Engineer: The target is tryptophan synthase from Hippea: MCRIGIYLVCNYPNRDRFLDAVEMCNRYGIDFLEIGLPFSDPTADGDVIEKVSTETLKRYSMSDFLDSTRLTRQLFKGKLYIMTYANIVFSYGIDKFACDLGFIDGLILADVPYREANRFKKPLSKKGIGFVHFATPESRQKELERLKKDANDFIYFVSIRGTTGGRFHLDDETKEKLAYLKGAKHGVILGFGIRNRSDIEKACRYADGVVIGTAAVEAVNGNFEAFLLSLKG

The starting nanobody, numbered sequentially along its chain, is: QVQLVESGGGLVQAGGSLRLSCTASGRTFGIKVMAWFRQAPGKEREFLATVRVEDGDTYYMDSVKGRFTISRDKGKNTVYLQMDSLKPEDTAVYYCTAVRIGGGKTLYWGQGTQVTVSS

Predicted structure:
Amino acid sequence: MCRIGIYLVCNYPNRDRFLDAVEMCNRYGIDFLEIGLPFSDPTADGDVIEKVSTETLKRYSMSDFLDSTRLTRQLFKGKLYIMTYANIVFSYGIDKFACDLGFIDGLILADVPYREANRFKKPLSKKGIGFVHFATPESRQKELERLKKDANDFIYFVSIRGTTGGRFHLDDETKEKLAYLKGAKHGVILGFGIRNRSDIEKACRYADGVVIGTAAVEAVNGNFEAFLLSLKG
Amino acid sequence: QVQLVESGGGLVQAGGSLRLSCTASGRTFGIKVMAWFRQAPGKEREFLATVRVEDGDTYYMDSVKGRFTISRDKGKNTVYLQMDSLKPEDTAVYYCTAVRIGGGKTLYWGQGTQVTVSS
């Protein structure tokens, strides 16, 4: 019922550990993966993920990341998402990107608002690739109505006013917007503040699933199997 | 550890065919995926095709789809690349890879085998 997703940075901490982590996610029944392609420009990424991305770019090329993504598809049977930025897709060519990565289930572009999404959605849709739209606590009701009507993949609920000090919390405004979105065709996935099973249980009262980001990126450099086990109920 | 040994490379005329093989030895239990890459002089390494060991599911890049066929011999830890309708542009060193789970090191590479397609 409630979907659990894991965010990993492609080839972090190295290709061997990354591929091993992907296969563990498959074995432990993770519902979907988000694979972040490392990127060098200032972004909306948190400090941990930005640091990791910079480190990884010293070792691997874009070609290396795409190769690992192809191997990931063969190791992981759940839904597979790529998370990246608009200029990477533009530099590659939108149609070429959709063609070469036609095996993924969806694309997450961290810097593309709803209004600018159509140029990406059409080429992706031709290859059966979903486009993930964002919602926030600041989203207005009319925006949420449009997302609920137009989304062809899950709605990614994110917040810049997420947890501080590592504690997951949902205010009443956020709960109301999540409750409204929960009826969306492909569901609403909460993408901030989730670190452990207790957080998952709280979030699943209001969302159709969660993505574990920073905590997963930290765990992959240690005992990732124990981390995944700790998430199961 | 896993050792991968490619064979079957050589010189062939355009339009011809070659069959590459790659045999895995050592700690081969836990191999989940086998794949072929190639690298032409002065170019980046190029992914070509994969096969999933569990069920034989395959994936091909468009550049070789329809001309190349990846397959495996389940009993012998061997993967093959049948290359038909070869073009001079297919000239490269061809590398076998394996993804093995459960031993620390995950991605293994062979030494490569040269394929040269003459016009």

Analyst: Every structure and outcome here is a prediction, and none rests on a binding measurement.

Engineer: What happens with T50H and R52N, both in the binder's CDR2?

Analyst: The design ranks worse, so the starting nanobody remains the template. H50 keeps threonine's hydrogen bond and packing with target Q74, and N52 bonds to the Q74 backbone as arginine does. The salt bridge to target K77 passes from binder E54 to D55 and D57. With so much preserved, the contacts don't explain the decline.

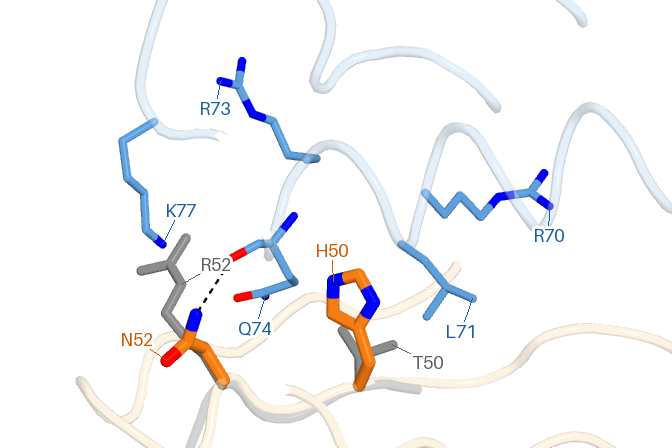
T50H and R52N are shown with target R70, L71, R73, Q74 and K77, with old side chains gray, new ones orange and target residues blue. The close-ups each come from a single predicted structure, whose polar contacts are dashed; the description keeps to bonds found in a majority of the models.

Engineer: What about G102T and G104Y in CDR3?

Analyst: This pair ranks lower and is dropped. Before and after, position 102 only grazes target D20 and position 104 only grazes target D16, while binder R52 gains packing against target Q74. The loop may need the flexibility of one of these glycines, but the contacts offer no clear cause.

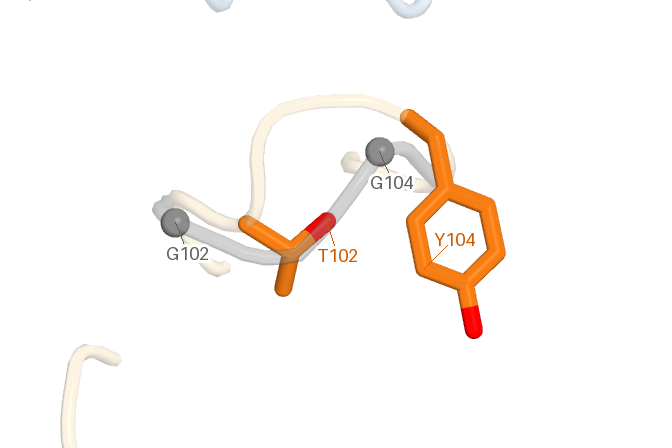
G102T and G104Y are shown, with no target residue near enough to draw.

Engineer: And V51L in CDR2 together with T106A in CDR3?

Analyst: That design is expected to be a stronger binder, and it becomes the template. Alanine lacks threonine's hydroxyl and loses a hydrogen bond to the backbone of target D16. It keeps its own backbone bond to D16 and still rests against D16 and L19. Position 51 hardly meets target Q74 with either side chain.

Nearby, binder R52 trades its bond to the Q74 backbone for packing and a bond to the side chain, and the backbone of binder D57 gains a bond to Q74. A smaller residue at 106 may let the binder settle more closely, though this design alone cannot separate the replacements.

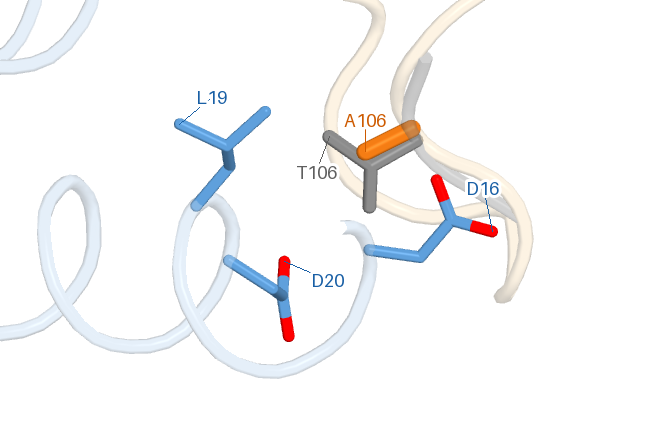
T106A is shown with target D16, L19 and D20.

Engineer: How do K32E in CDR1 and L107E in CDR3 fare?

Analyst: They rank far worse, and the template stays. Binder K32 lies against target L75, whereas E32 finds no lasting partner. L107 packs against target R15 and bonds through its backbone to D16, but E107 loses both and meets target I160 in a different binding pose. Added negative charge may suit the acidic helix carrying target D16, D20 and E23 poorly, although either replacement could be responsible.

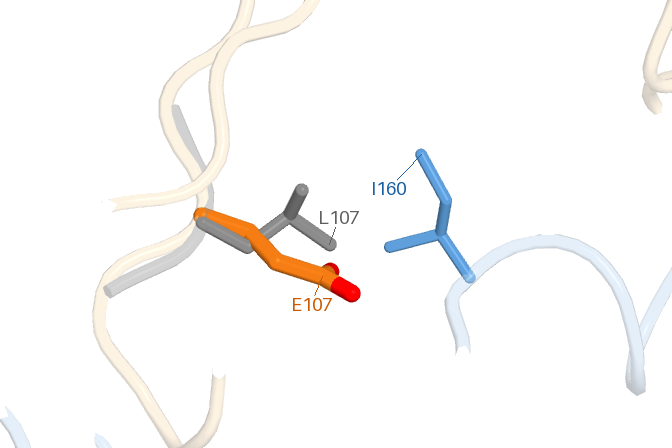
L107E is shown with target I160, with the template overlaid on this design's pose.

Engineer: What does D57R do in CDR2?

Analyst: It ranks higher and joins V51L and T106A in the template. Position 57 keeps its backbone hydrogen bond to target Q74. Binder R52 returns from the Q74 side chain to its backbone and gains packing against target K77, while binder T50 loses its bond to Q74. The new arginine sits near target R73, a pairing of like charges that is normally unfavorable. The benefit may therefore be indirect, perhaps through the repositioned R52.

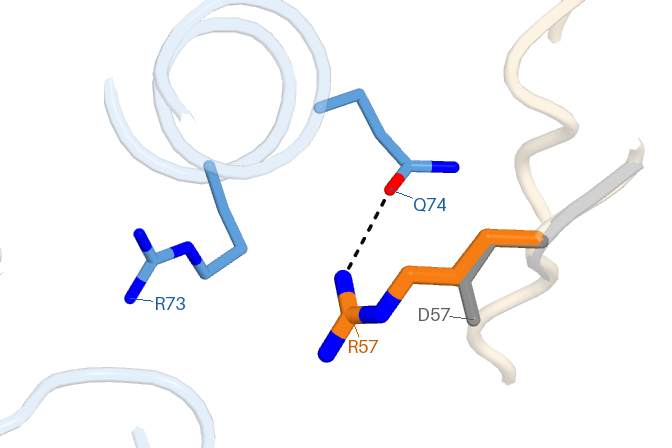
D57R is shown with target R73 and Q74.

Engineer: What comes of R52L in CDR2 with G104R in CDR3?

Analyst: This is expected to be a much weaker binder, so neither is kept. Leucine still touches target Q74, but its side chain cannot hydrogen bond to that backbone, and the packing against target K77 disappears. Binder R57 picks up a bond to the Q74 backbone instead. R104, like glycine, scarcely reaches target D16, which makes position 52 the likelier cause.

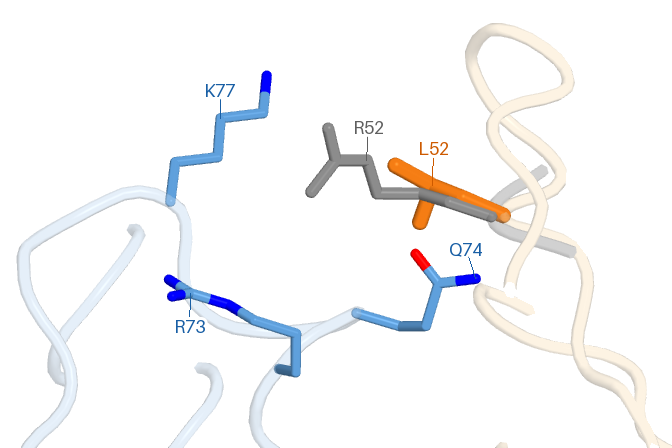
R52L is shown with target R73, Q74 and K77.

Engineer: How about Y59N, also in CDR2?

Analyst: It ranks about the same, and the template keeps tyrosine. The aromatic ring's contact with target F103 gives way to a hydrogen bond from asparagine to target Q74. Binder T50 also regains its bond to Q74, while framework M61 loses contact with target R70. The polar gains may roughly balance the lost packing.

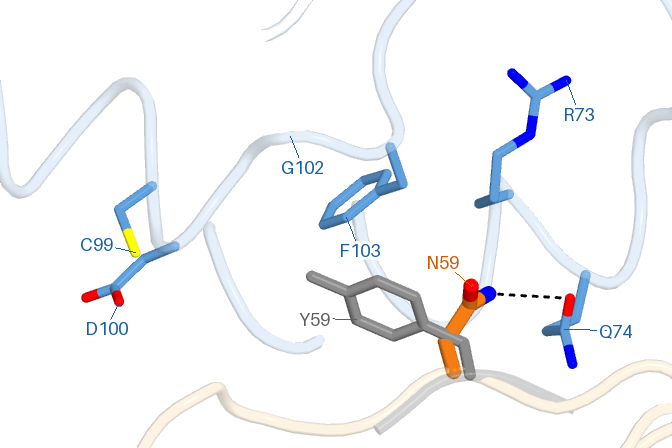
Y59N is shown with target R73, Q74, C99, D100, G102 and F103.

Engineer: And R52T on its own?

Analyst: The design ranks far lower and is set aside. Threonine hydrogen bonds to both the backbone and side chain of target Q74, but loses arginine's packing against Q74 and K77. Binder R57 adds a bond to the Q74 backbone, and framework R45 gains salt bridges to target D64 and D67. None of this compensates, which suggests that the reach and packing of arginine's long side chain matter beyond its hydrogen bond.

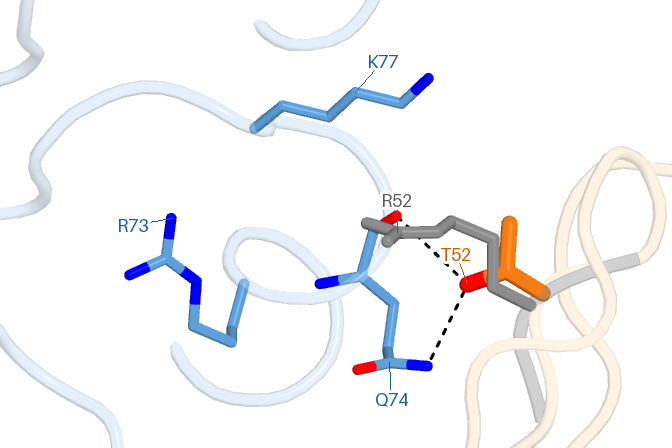
R52T is shown with target R73, Q74 and K77.

Engineer: What if G104Y is paired with L107V in CDR3?

Analyst: A much weaker binder is expected, and the template is unchanged. Position 104 stays at the fringe of target D16. V107 retains leucine's contact with target R15 and its backbone bond to D16, so the contacts don't account for the loss. Shorter, beta-branched valine may fit less well, but G104Y now appears in two declining designs and could also contribute.

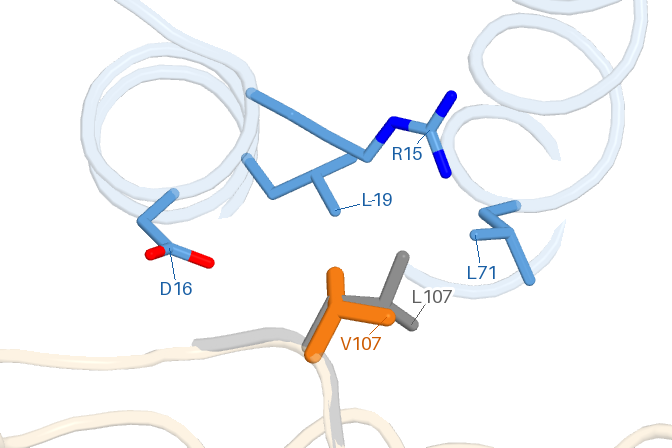
L107V is shown with target R15, D16, L19 and L71.

Engineer: What about L51V, restoring the original CDR2 residue?

Analyst: It ranks level with the template, which keeps L51. Neither side chain has much contact with target Q74. Since leucine seems dispensable here, the earlier gain from V51L with T106A probably comes from the alanine.

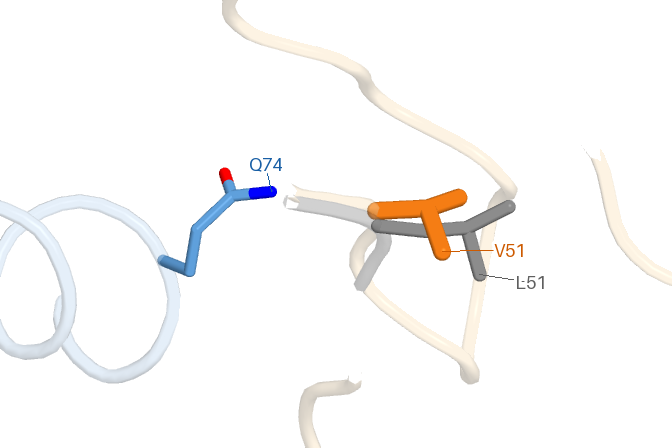
L51V is shown with target Q74.

Engineer: How does E54D in CDR2 do alongside A106S in CDR3?

Analyst: The ranking is essentially unchanged, and neither is carried forward. The shorter aspartate preserves the salt bridge to target K77. Serine keeps alanine's contacts with target D16 and L19 and restores the bond to the D16 backbone seen with threonine. Like charges also approach, binder R45 near target R15 and binder R52 near K77. Both replacements appear tolerated, though opposing effects could be cancelling.

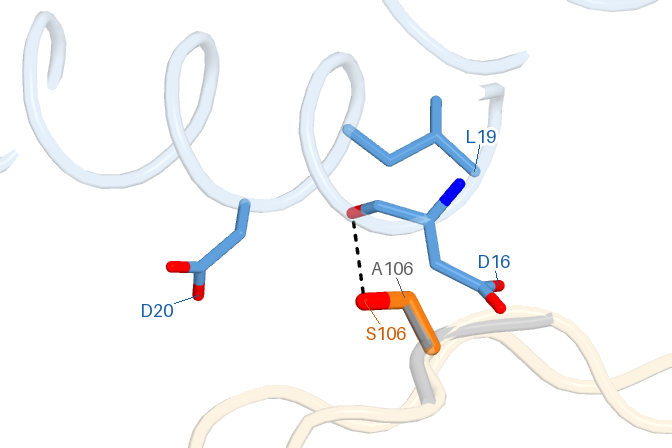
A106S is shown with target D16, L19 and D20.

Engineer: What is the effect of I101N in CDR3?

Analyst: Predicted binding is about the same, so isoleucine stays. Asparagine lies against target E23 just as isoleucine does. Binder K32 gains contact with E23, and binder V99 loses contact with target L19. Framework R45 forms a salt bridge to target D64 but also nears the positive target R15. Position 101 does not seem to require a hydrophobic side chain.

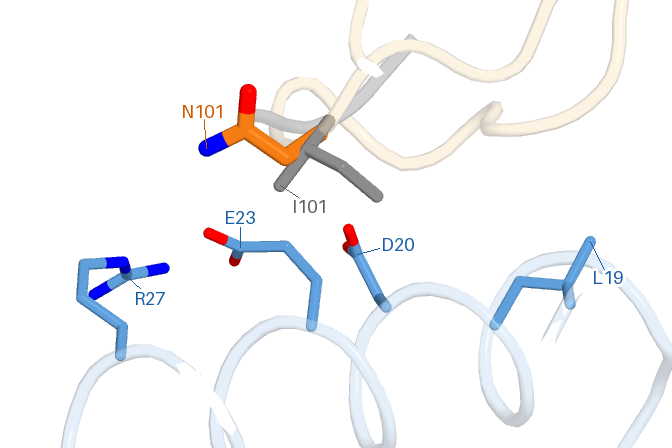
I101N is shown with target L19, D20, E23 and R27.

Engineer: And R52H in CDR2 with L107I in CDR3?

Analyst: That design ranks far worse and is not kept. Histidine touches target Q74 but loses the bond to its backbone and the packing against K77. Binder R57 now bonds to that backbone, and D55 takes over the K77 salt bridge from E54. I107 keeps leucine's contacts with target R15 and D16. Losing R52 is a plausible cause given R52T, though beta branching at 107 may cost something too.

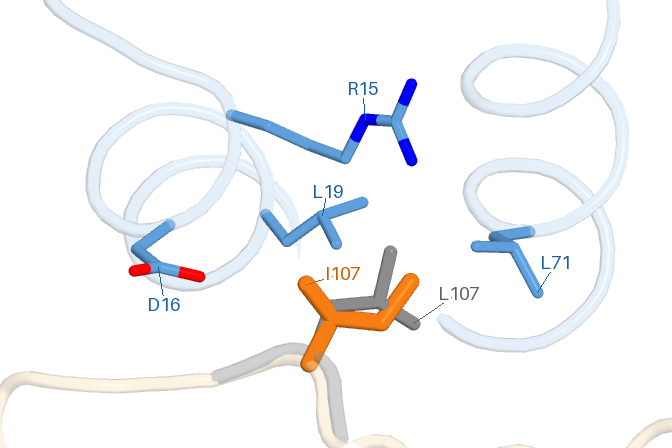
L107I is shown with target R15, D16, L19 and L71.

Engineer: What happens with K105Y in CDR3?

Analyst: It ranks far lower, so lysine remains. K105 lies against target D16, where a positive, flexible side chain plausibly suits the acidic surroundings. Tyrosine removes the charge and adds a rigid ring. The prediction cannot place this design reliably on the target, so there are no new contacts to interpret.

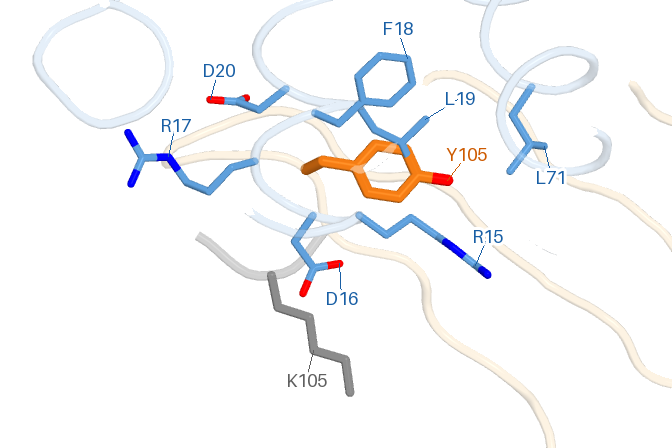
K105Y is overlaid on the template's pose, with target R15, D16, R17, F18, L19, D20 and L71.

Engineer: How about A106R next door?

Analyst: It is expected to be a far weaker binder, and alanine stays. Arginine keeps the backbone bond and packing with target D16 and adds packing and a salt bridge with D20, but loses contact with L19. Together with the alanine, serine and threonine designs, this suggests that a small residue sitting close to target L19 is worth more than an extra charge pair.

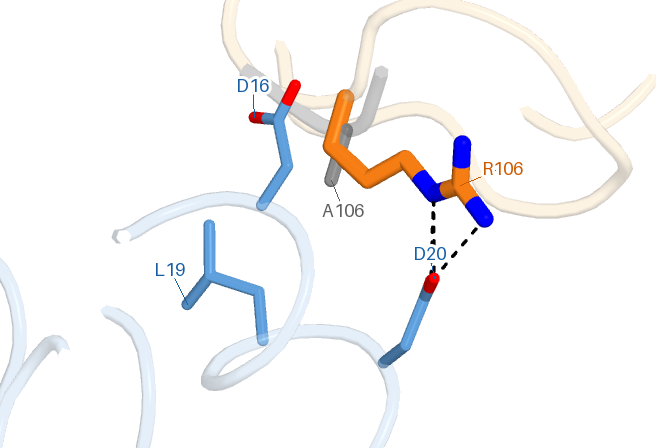
A106R is shown with target D16, L19 and D20.

Engineer: What does G104E do in the same loop?

Analyst: It ranks on a par with the template, which keeps glycine. Either residue only brushes target D16. Glycine is evidently not essential here, and a negative charge seems acceptable at the edge of the interface.

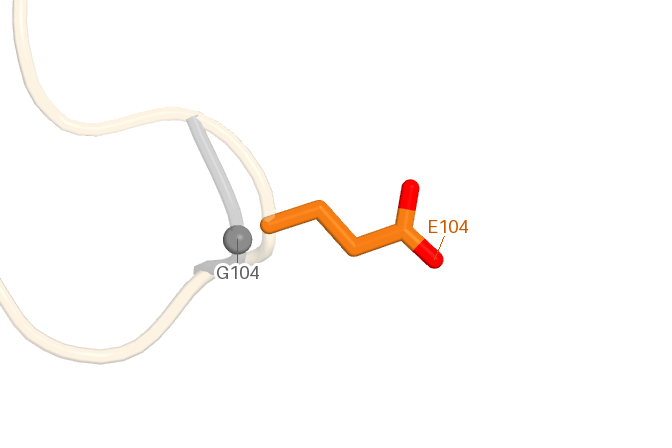
G104E is shown, with no target residue near enough to draw.

Engineer: Which design is best overall?

Analyst: The template carrying V51L, D57R and T106A ranks far better than the start, and its interface is predicted with confidence. Its sequence is: QVQLVESGGGLVQAGGSLRLSCTASGRTFGIKVMAWFRQAPGKEREFLATLRVEDGRTYYMDSVKGRFTISRDKGKNTVYLQMDSLKPEDTAVYYCTAVRIGGGKALYWGQGTQVTVSS

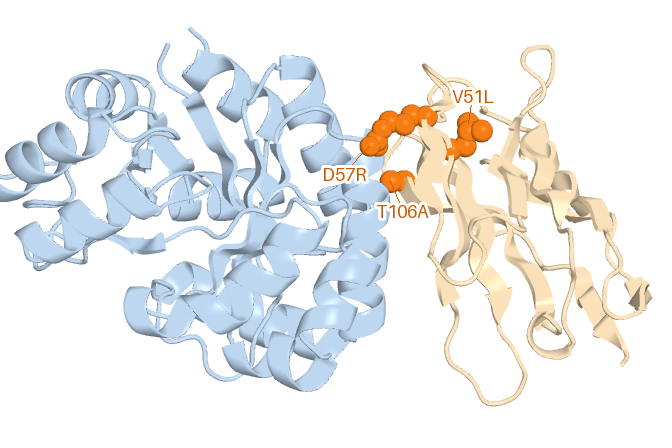
The whole complex is shown with the target pale blue, the binder pale orange and the V51L, D57R and T106A side chains as orange spheres.

Engineer: So what does this target want from a binder?

Analyst: The predictions favor a hold on two patches. At target Q74 and K77, they favor binder R52 for both hydrogen bonding and packing, and arginine over aspartate at 57, with an acidic residue at 54 pairing with K77. At target R15, D16 and L19, they favor K105, a small residue such as alanine or serine at 106, and probably leucine at 107, whose replacements all come paired with others.

Binder K32, V33 and V99 cover target L75, while framework F37, F47 and M61 lie against target D67, R70 and D100, though no design isolates their contributions. Positions 51, 59 and 101 accept the replacements tried, and 104 accepts glutamate. The predictions argue against shortening R52, placing tyrosine at 105, putting a long charged residue at 106, or introducing glutamate at both 32 and 107. At 52 and 106, new polar contacts do not appear to repay lost packing.